The target was an ERCC4 domain-containing protein from Planctomycetota.

Target sequence: MKLSPTLIIDTREQAPFVFANLPSEPGTLDTGDYSVRGLEHLVAVERKSLDDLLACVGRERDRFKRELQRLRAYRFRLLIVEATAADLEQGAYPGGGEGARPLWRSKLTPAHVLGSLAAWTAQYTLPVWLGGTHDEAGRFAERFLYQAARTVAGEAEAVFG

Starting nanobody, numbered sequentially along the chain: DVQLQASGGGSVQAGGSLRLSCVASQNISKLIIMGWYRQVPGSQRERVALIFYGLTIYAGSVEGRFTISRDNAKNSIYLQMNNLKPEDSAVYYCRAYSRGDYWGQGTQVTVSS

The predicted pose of the binder on its target:
């Protein structure tokens, strides 16, 4: 049996991924930036740029923790961060050139950021993927969304023999 | 329990189209999985298409040519069959699963070359 799911991009997503392999359409999601059509109550992927992540560690922390609590209701959930581990540990901005501001110019340190990710992963049972560039993160999100849909389809096939 | 009534079969030339219907005796929103199967005499029934939540899945031999859909208001699922080939000739059955496993009676599809 062949599966071809349609992906949902939340209408509020400011920097949508471009999915190379699966069709997508806009939709309104209660939680997260991406889902699968027909599985919107089971699948949620949240995208954070490095700058968005830093805001969530700092001034937007309480609002983001409410989002993390909502994510717990999803069978398939993922936080994708558009950075590498090296970016977070060393405080360098991805793609920075001469004059680029250091990641840590605010009072946030690598320890605060990494500690927050570890705490959120543990406290909210939330898979976190450090996806690198926007395009690399988008490819992983597409794979994750497909695997969520495939898992559900496989359960249906197992029942139907 | 659930009763399923399949219809819409018939004879058609290769390349033609048919639309099968399956009407349920109960509200199909409570049916977890529905689908279409087909059987050629002397063979096992084979899965053609399933619908589960908003997902649709197809046998490789019909992908791109057949479309399964559901209409909750009419308590029905459908199989739109396009670009029919002689090898699509079979008895087509609808199936539903919830607390039990339910089959409709077949509807014959015959595709001539």
């Amino acid at each position: 049996m062949k599966l071809s799911p349609t992906l949902i991009i939340d209408t509020r997503e400011q920097a949508p991924f471009v999915f190379a392999n699966l069709p997508s359409e806009p939709g309104t999601l209660d939680t997260g930036d991406y889902s699968v059509r027909g599985l919107e109550h089971l699948v949620a992927v949240e995208r954070k740029s490095l700058d968005d992540l830093l805001a969530c560690v700092g001034r937007e922390r309480d609002r983001f923790k409410r989002e993390l609590q909502r994510l717990r209701a999803y069978r398939f959930r993922l936080l994708i961060v558009e950075a590498t581990a090296a970016d977070l540990e060393q405080g360098a901005y991805p793609g920075g050139g001469e004059g680029a501001r250091p990641l840590w110019r605010s009072k946030l340190t690598p320890a605060h950021v990494l500690g927050s990710l570890a705490a959120w992963t543990a406290q909210y049972t939330l898979p976190v993927w450090l996806g690198g560039t926007h395009d690399e993160a988008g490819r992983f999100a597409e794979r994750f969304l497909y695997q969520a849909a495939r898992t559900v389809a496989g359960e249906a096939e197992a029942v139907f023999g | 329990d659930v009763q399923l009534q399949a219809s819409g079969g018939g004879s058609v030339q290769a390349g033609g189209s048919l639309r099968l219907s399956c009407v349920a005796s109960q509200n199909i929103s409570k049916l977890i999985i529905m689908g279409w199967y087909r059987q050629v005499p002397g063979s096992q029934r084979e899965r053609v298409a399933l619908i589960f939540y908003g997902l649709t899945i197809y046998a490789g031999s019909v992908e791109g040519r057949f479309t399964i859909s559901r209409d909750n208001a009419k308590n029905s699922i459908y199989l739109q069959m396009n670009n029919l080939k002689p090898e699509d000739s079979a008895v087509y059955y609808c199936r539903a699963y919830s607390r039990g496993d339910y089959w409709g009676q077949g509807t014959q599809v015959t595709v001539s070359s």

All structures and changes in binding described here were computed by structure prediction, and none was measured experimentally.

The predicted effect of the first replacement, L55F, on binding was negative. In the starting design, which served as the template, this CDR2 leucine lay against target residues L39, A149 and V152. With phenylalanine the complex could not be modelled reliably, so any explanation is tentative, but the ring may have been too bulky for this hydrophobic patch.

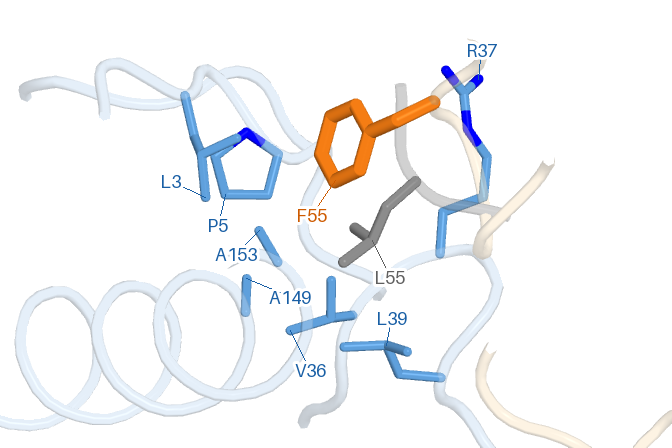
L55F near target L39, A149 and A153, with the old side chain in gray, the new one in orange and target residues in blue. Dashes in these pictures mark polar contacts in a single prediction; the text counts only contacts that most of the models share.

The L55N variant's predicted affinity was lower than that of the template. Again, no dependable binding arrangement emerged. Asparagine is close to leucine in size but polar, so the two designs together suggested that the patch preferred a side chain both nonpolar and of moderate bulk. L55 was retained.

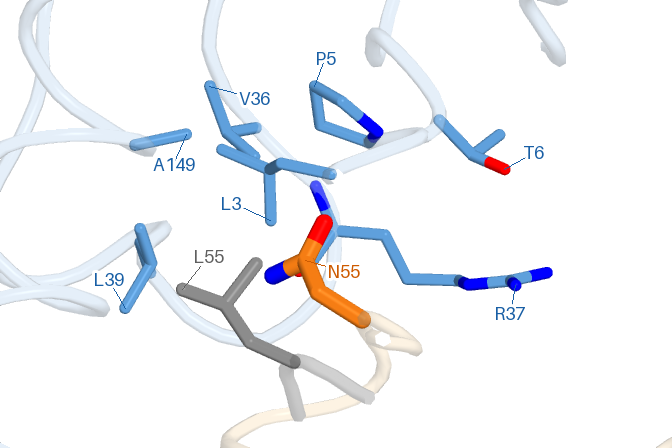
L55N with target L3, L39 and A149.

When the binder was modified by I57A, its predicted affinity held steady. Isoleucine at this CDR2 position had touched target M1 and A153, whereas alanine reached only M1. Binder F52 picked up the contact with A153, perhaps compensating, although binder R47 lost its hydrogen bond to the target's E157 backbone and binder L55 lost touch with target V152. The template was unchanged.

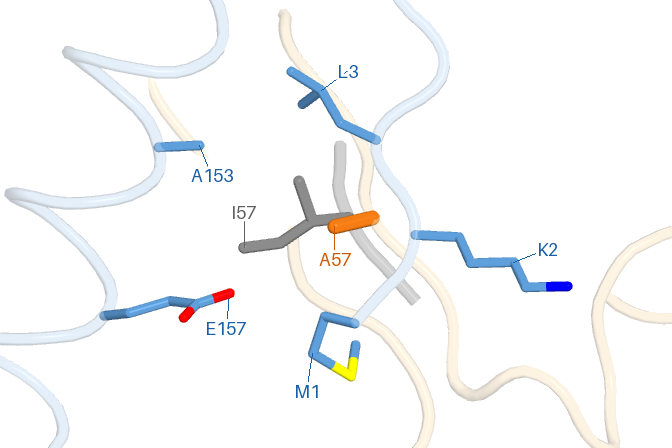
I57A with target M1, A153 and E157.

The effect of A96V, in CDR3, was predicted to be neutral. Alanine only grazed target F160, and the larger valine did no more, so the added carbon atoms apparently found little to bury. The replacement was not kept.

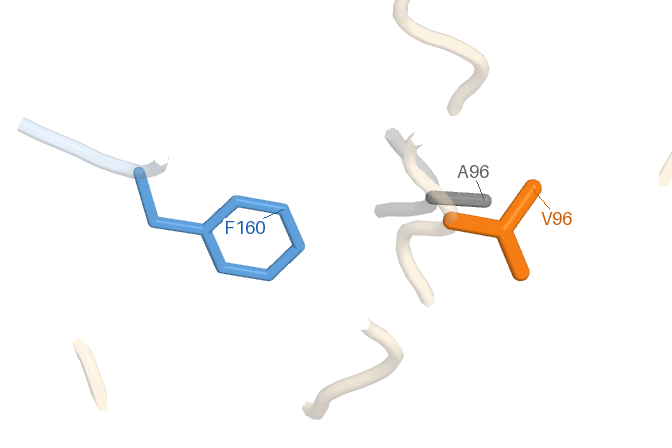
A96V beside target F160.

With I33T, the computed affinity was about the same as the template's. The CDR1 isoleucine had covered target A156, V159 and F160, of which the smaller, more polar threonine kept only F160. A new backbone hydrogen bond between binder G54 and target G38 may have offset the loss. Isoleucine remained in place.

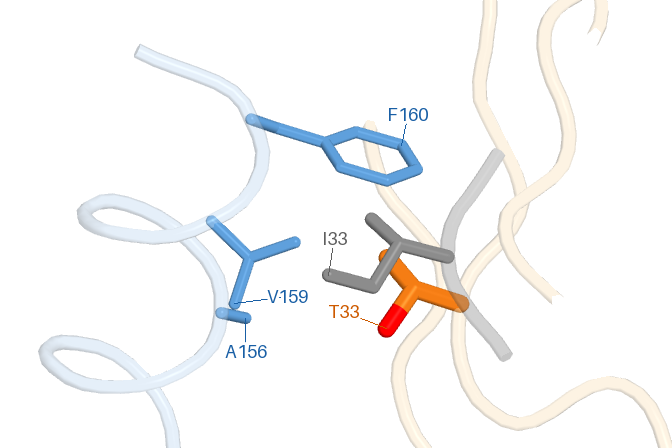
I33T with target A156, V159 and F160.

Through I57M, the binder's predicted affinity rose. Methionine preserved isoleucine's contacts with target M1 and A153 and extended to K2, L3 and E157, while binder L50 gained target M1 and binder F52 gained target A153. A long, flexible side chain probably suited the space between the target's N-terminus and its C-terminal helix. This design became the template.

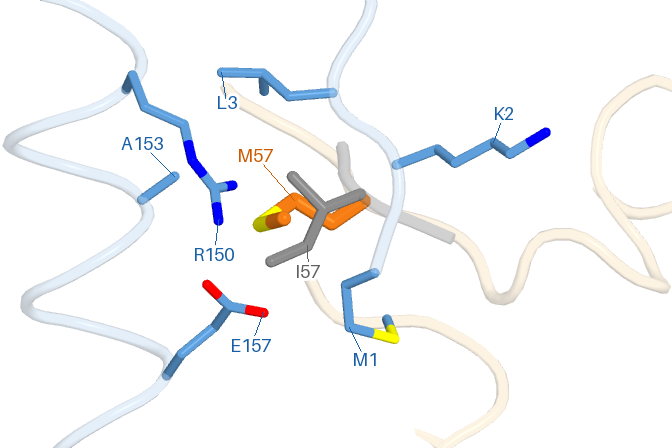
I57M among target M1, K2, L3, A153 and E157.

The modelled effect of M57F on binding was negative. Phenylalanine touched only target M1 and A153, and the contacts just gained by binder L50 and F52 disappeared. Binder R47 also moved its hydrogen bond from the backbone of target E157 to that of F160. The rigid ring presumably could not adapt to the site as methionine did, and M57 stayed.

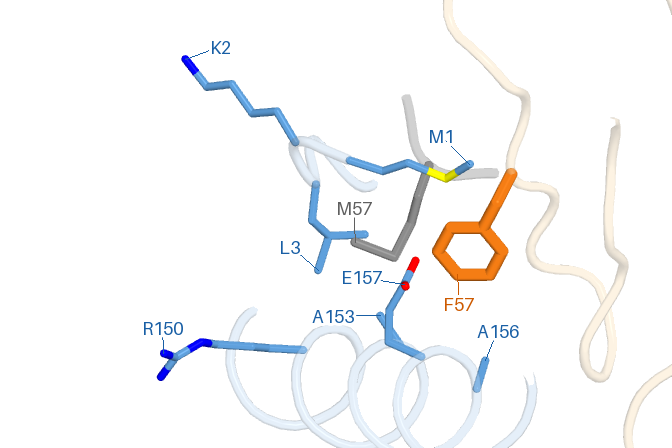
M57F with target M1, L3, A153 and E157.

The double variant F52Y/Y53L had a higher predicted affinity than the template. In CDR2, Y52 kept phenylalanine's contacts with target V152 and A156, while target A153 passed to binder L55. At position 53, tyrosine had met target L39, H41 and V152, but leucine met only L39. Binder M57 also lost target L3 and E157, and binder R47 its hydrogen bond to E157. These thinner contacts did not explain the gain, nor could either replacement be credited alone. Both entered the template.

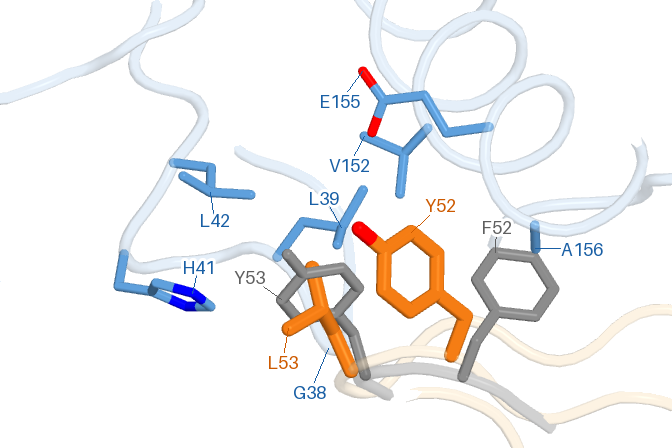
F52Y/Y53L with target L39, H41, V152 and A156.

On introducing I33L/D101S, the predicted affinity held steady. Leucine covered target A156, V159 and F160 just as isoleucine had, and position 101 in CDR3 made no lasting contact with either side chain. Binder Y52 gained target E155, while binder Y37 and R47 lost hydrogen bonds to the backbone of target F160 and G161, respectively. Neither replacement was carried forward.

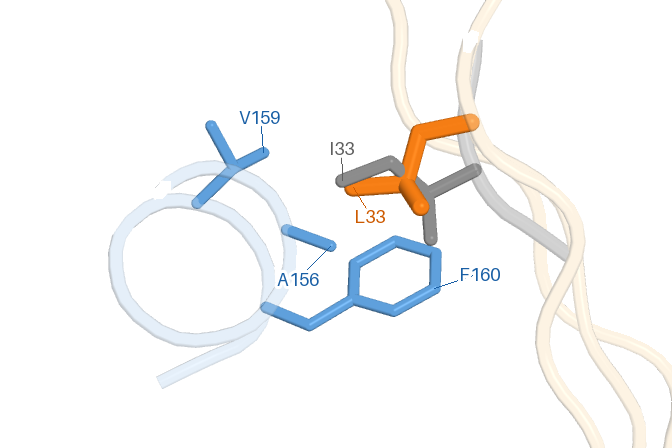
I33L with target A156, V159 and F160.

The computed effect of L53H on binding was positive. Where leucine had touched only target L39, histidine lay against L39, H41 and L42 and formed a hydrogen bond to H41. Its ring offers both a flat packing surface and polar nitrogens, which plausibly suited a loop that mixes leucines with a histidine. H53 joined the template.

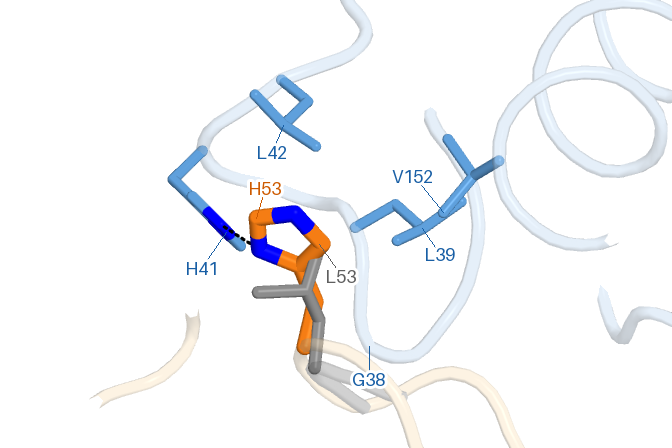
L53H with target L39, H41 and L42.

For I33L/H53L, the predicted affinity was about equal to the template's. L33 again reproduced isoleucine's contacts. L53 gave up target L39 and H41, touching L42 and V152 instead, and binder G54 lost its backbone hydrogen bond to target G38. New polar contacts may have compensated: a salt bridge from binder R47 to target E157, and a hydrogen bond from binder Y52 to target E155. The template was left as it was.

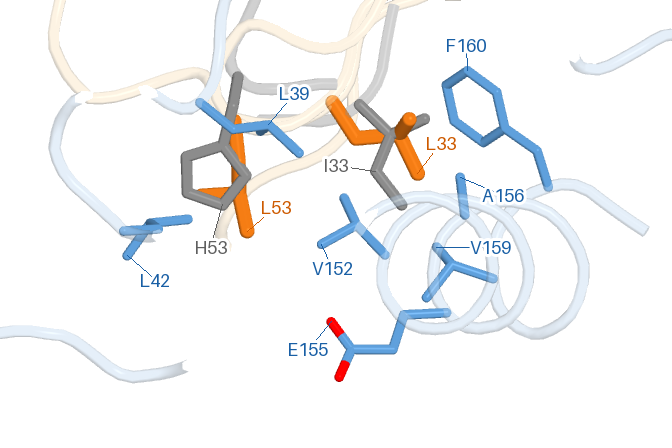
I33L/H53L with target L42, V152, A156, V159 and F160.

Modification by I33L/R99S left the predicted affinity essentially level. L33 met the same target residues as I33, and neither arginine nor serine at CDR3 position 99 engaged the target consistently. Binder Y52 again formed a hydrogen bond to target E155, here without evident benefit. The pair was not adopted.

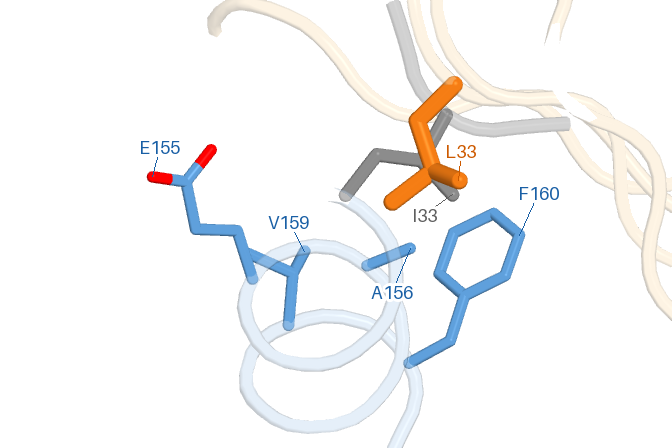
I33L with target E155, A156, V159 and F160.

The predicted effect of M57D was strongly negative. Methionine in this template touched target M1 and A153; aspartate kept only M1 and placed a negative charge near target E157. The hold on the target's N-terminus also loosened, as binder R47 lost M1, binder E63 lost K2, and binder Y58 lost its backbone hydrogen bond to K2. Although binder R47 gained a salt bridge to E157 and binder Y52 a hydrogen bond to target E155, charge repulsion and poorer packing probably outweighed them. M57 was retained.

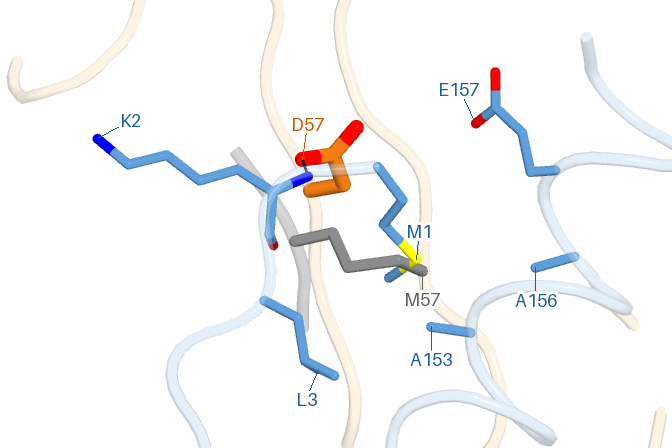
M57D with target M1, K2, A153 and E157.

The H53N variant's modelled affinity was lower than the template's. Asparagine preserved the hydrogen bond and contact with target H41 but no longer reached target L39 or L42. The hydrogen bond alone thus seemed insufficient without the packing supplied by histidine, which stayed.

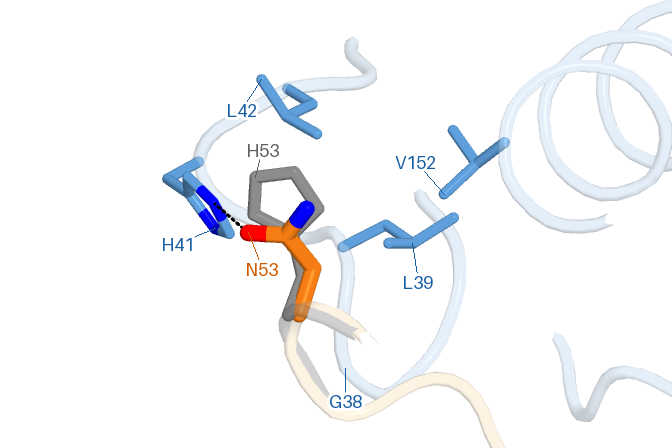
H53N with target L39, H41 and L42.

With L50M, predicted affinity held steady. This CDR2 leucine lay against target M1 and F160, and methionine added A156 and E157. The broader contact brought no evident advantage, perhaps because leucine already filled the useful space, and L50 was kept.

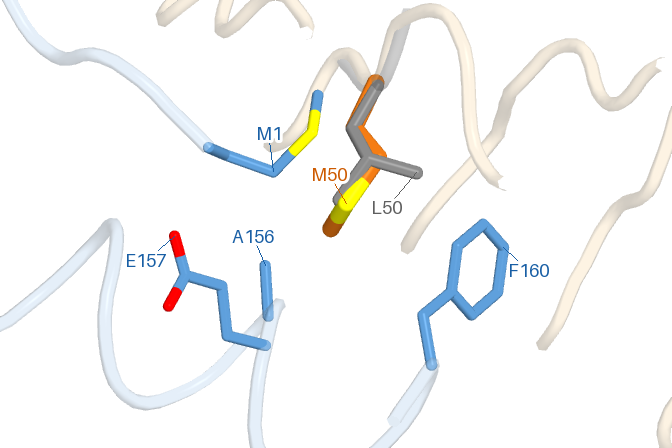
L50M among target M1, A156, E157 and F160.

The effect of G54Y on binding was computed to be strongly negative. The CDR2 glycine had made a backbone hydrogen bond with target G38, whereas tyrosine merely rested against that residue. Neighbouring binder H53 lost its packing with target L39 and L42 and its hydrogen bond to H41. Glycine probably allowed a close approach or a backbone conformation that tyrosine could not, and it remained in the template.

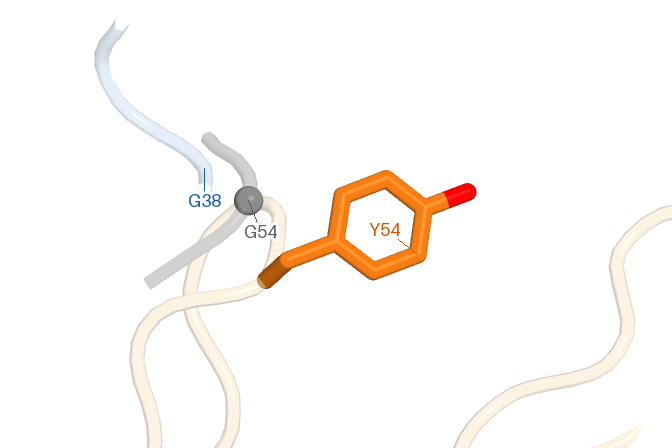
G54Y beside target G38.

For Y52W, the predicted affinity was below that of the template. Tryptophan touched target V152 and A156 just as tyrosine did, so the contacts did not account for the decline. The larger ring may simply have fitted the helix surface less well. Y52 was retained.

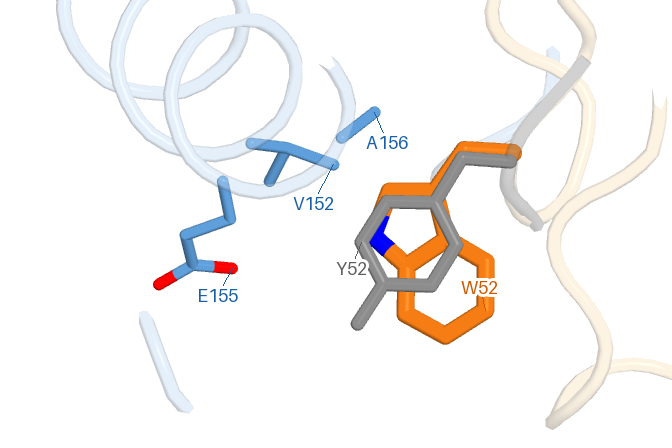
Y52W with target V152, E155 and A156.

When the binder was modified by H53L/G100S, its predicted affinity fell. L53 again lost target L39 and H41 while touching L42 and V152, and the bond between binder G54 and target G38 disappeared. Binder R47 and Y52 again gained polar contacts with target E157 and E155, respectively. Position 100 in CDR3 had no persistent contact before or after. Since I33L/H53L had shown the same shifts without a decline, the contacts did not settle which replacement was responsible, and neither was kept.

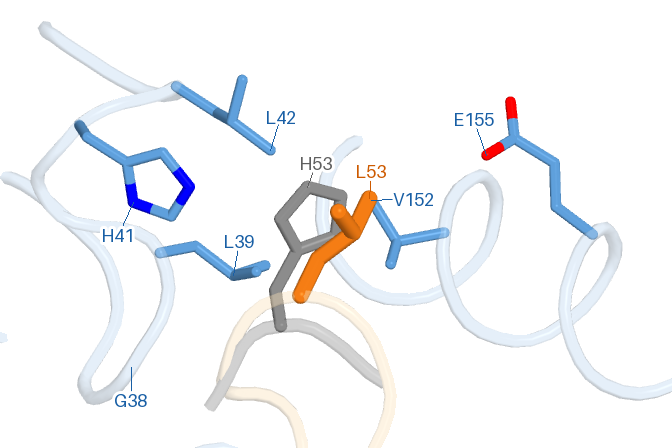
H53L with target G38, L39, H41, L42 and V152.

The best design overall was therefore the template obtained with L53H, which differed from the start by F52Y/Y53H/I57M, all in CDR2. Its predicted binding was far better than that of the starting nanobody, although confidence in the modelled interface was only moderate.

Final sequence: DVQLQASGGGSVQAGGSLRLSCVASQNISKLIIMGWYRQVPGSQRERVALIYHGLTMYAGSVEGRFTISRDNAKNSIYLQMNNLKPEDSAVYYCRAYSRGDYWGQGTQVTVSS

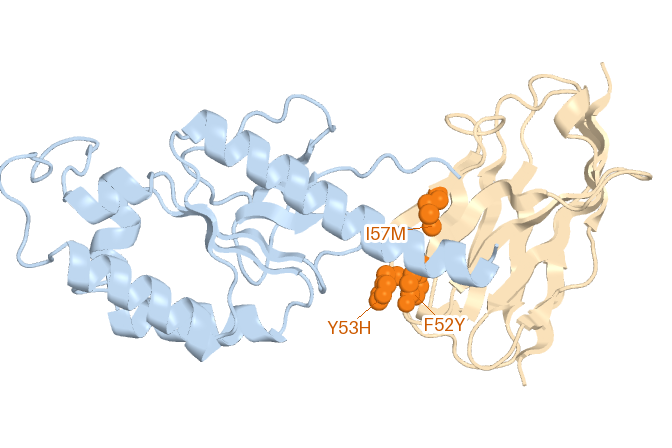
The final complex, with the target in pale blue, the binder in pale orange and the side chains that differ from the start as orange spheres.

Taken together, the predictions favored a largely hydrophobic grip on the target's C-terminal helix, flanked by hydrogen bonds to its N-terminus and to the loop from G38 to L42. Target F160 was surrounded by binder I33, Y37, L50, R95 and Y97, with Y37 and R95 bonding to its backbone. Binder R47, Y58 and E63 held target M1 and K2. Of these residues only I33 and L50 were varied, and both tolerated the replacements tried without improving.

The clearest preferences lay in CDR2. The predictions favored tyrosine over tryptophan at position 52, against target V152 and A156; histidine at 53, both packing and hydrogen bonding at target L39, H41 and L42; glycine at 54, beside target G38; leucine at 55, on the patch around target L39 and V152; and flexible, nonpolar methionine at 57, between target M1 and A153. Replacements at the CDR3 positions with little or no contact offered no evident gain. The predictions disfavored asparagine at 53 or 55 and phenylalanine at 55 or 57, and weighed most heavily against a bulky side chain at 54 and a negative charge at 57, near target E157.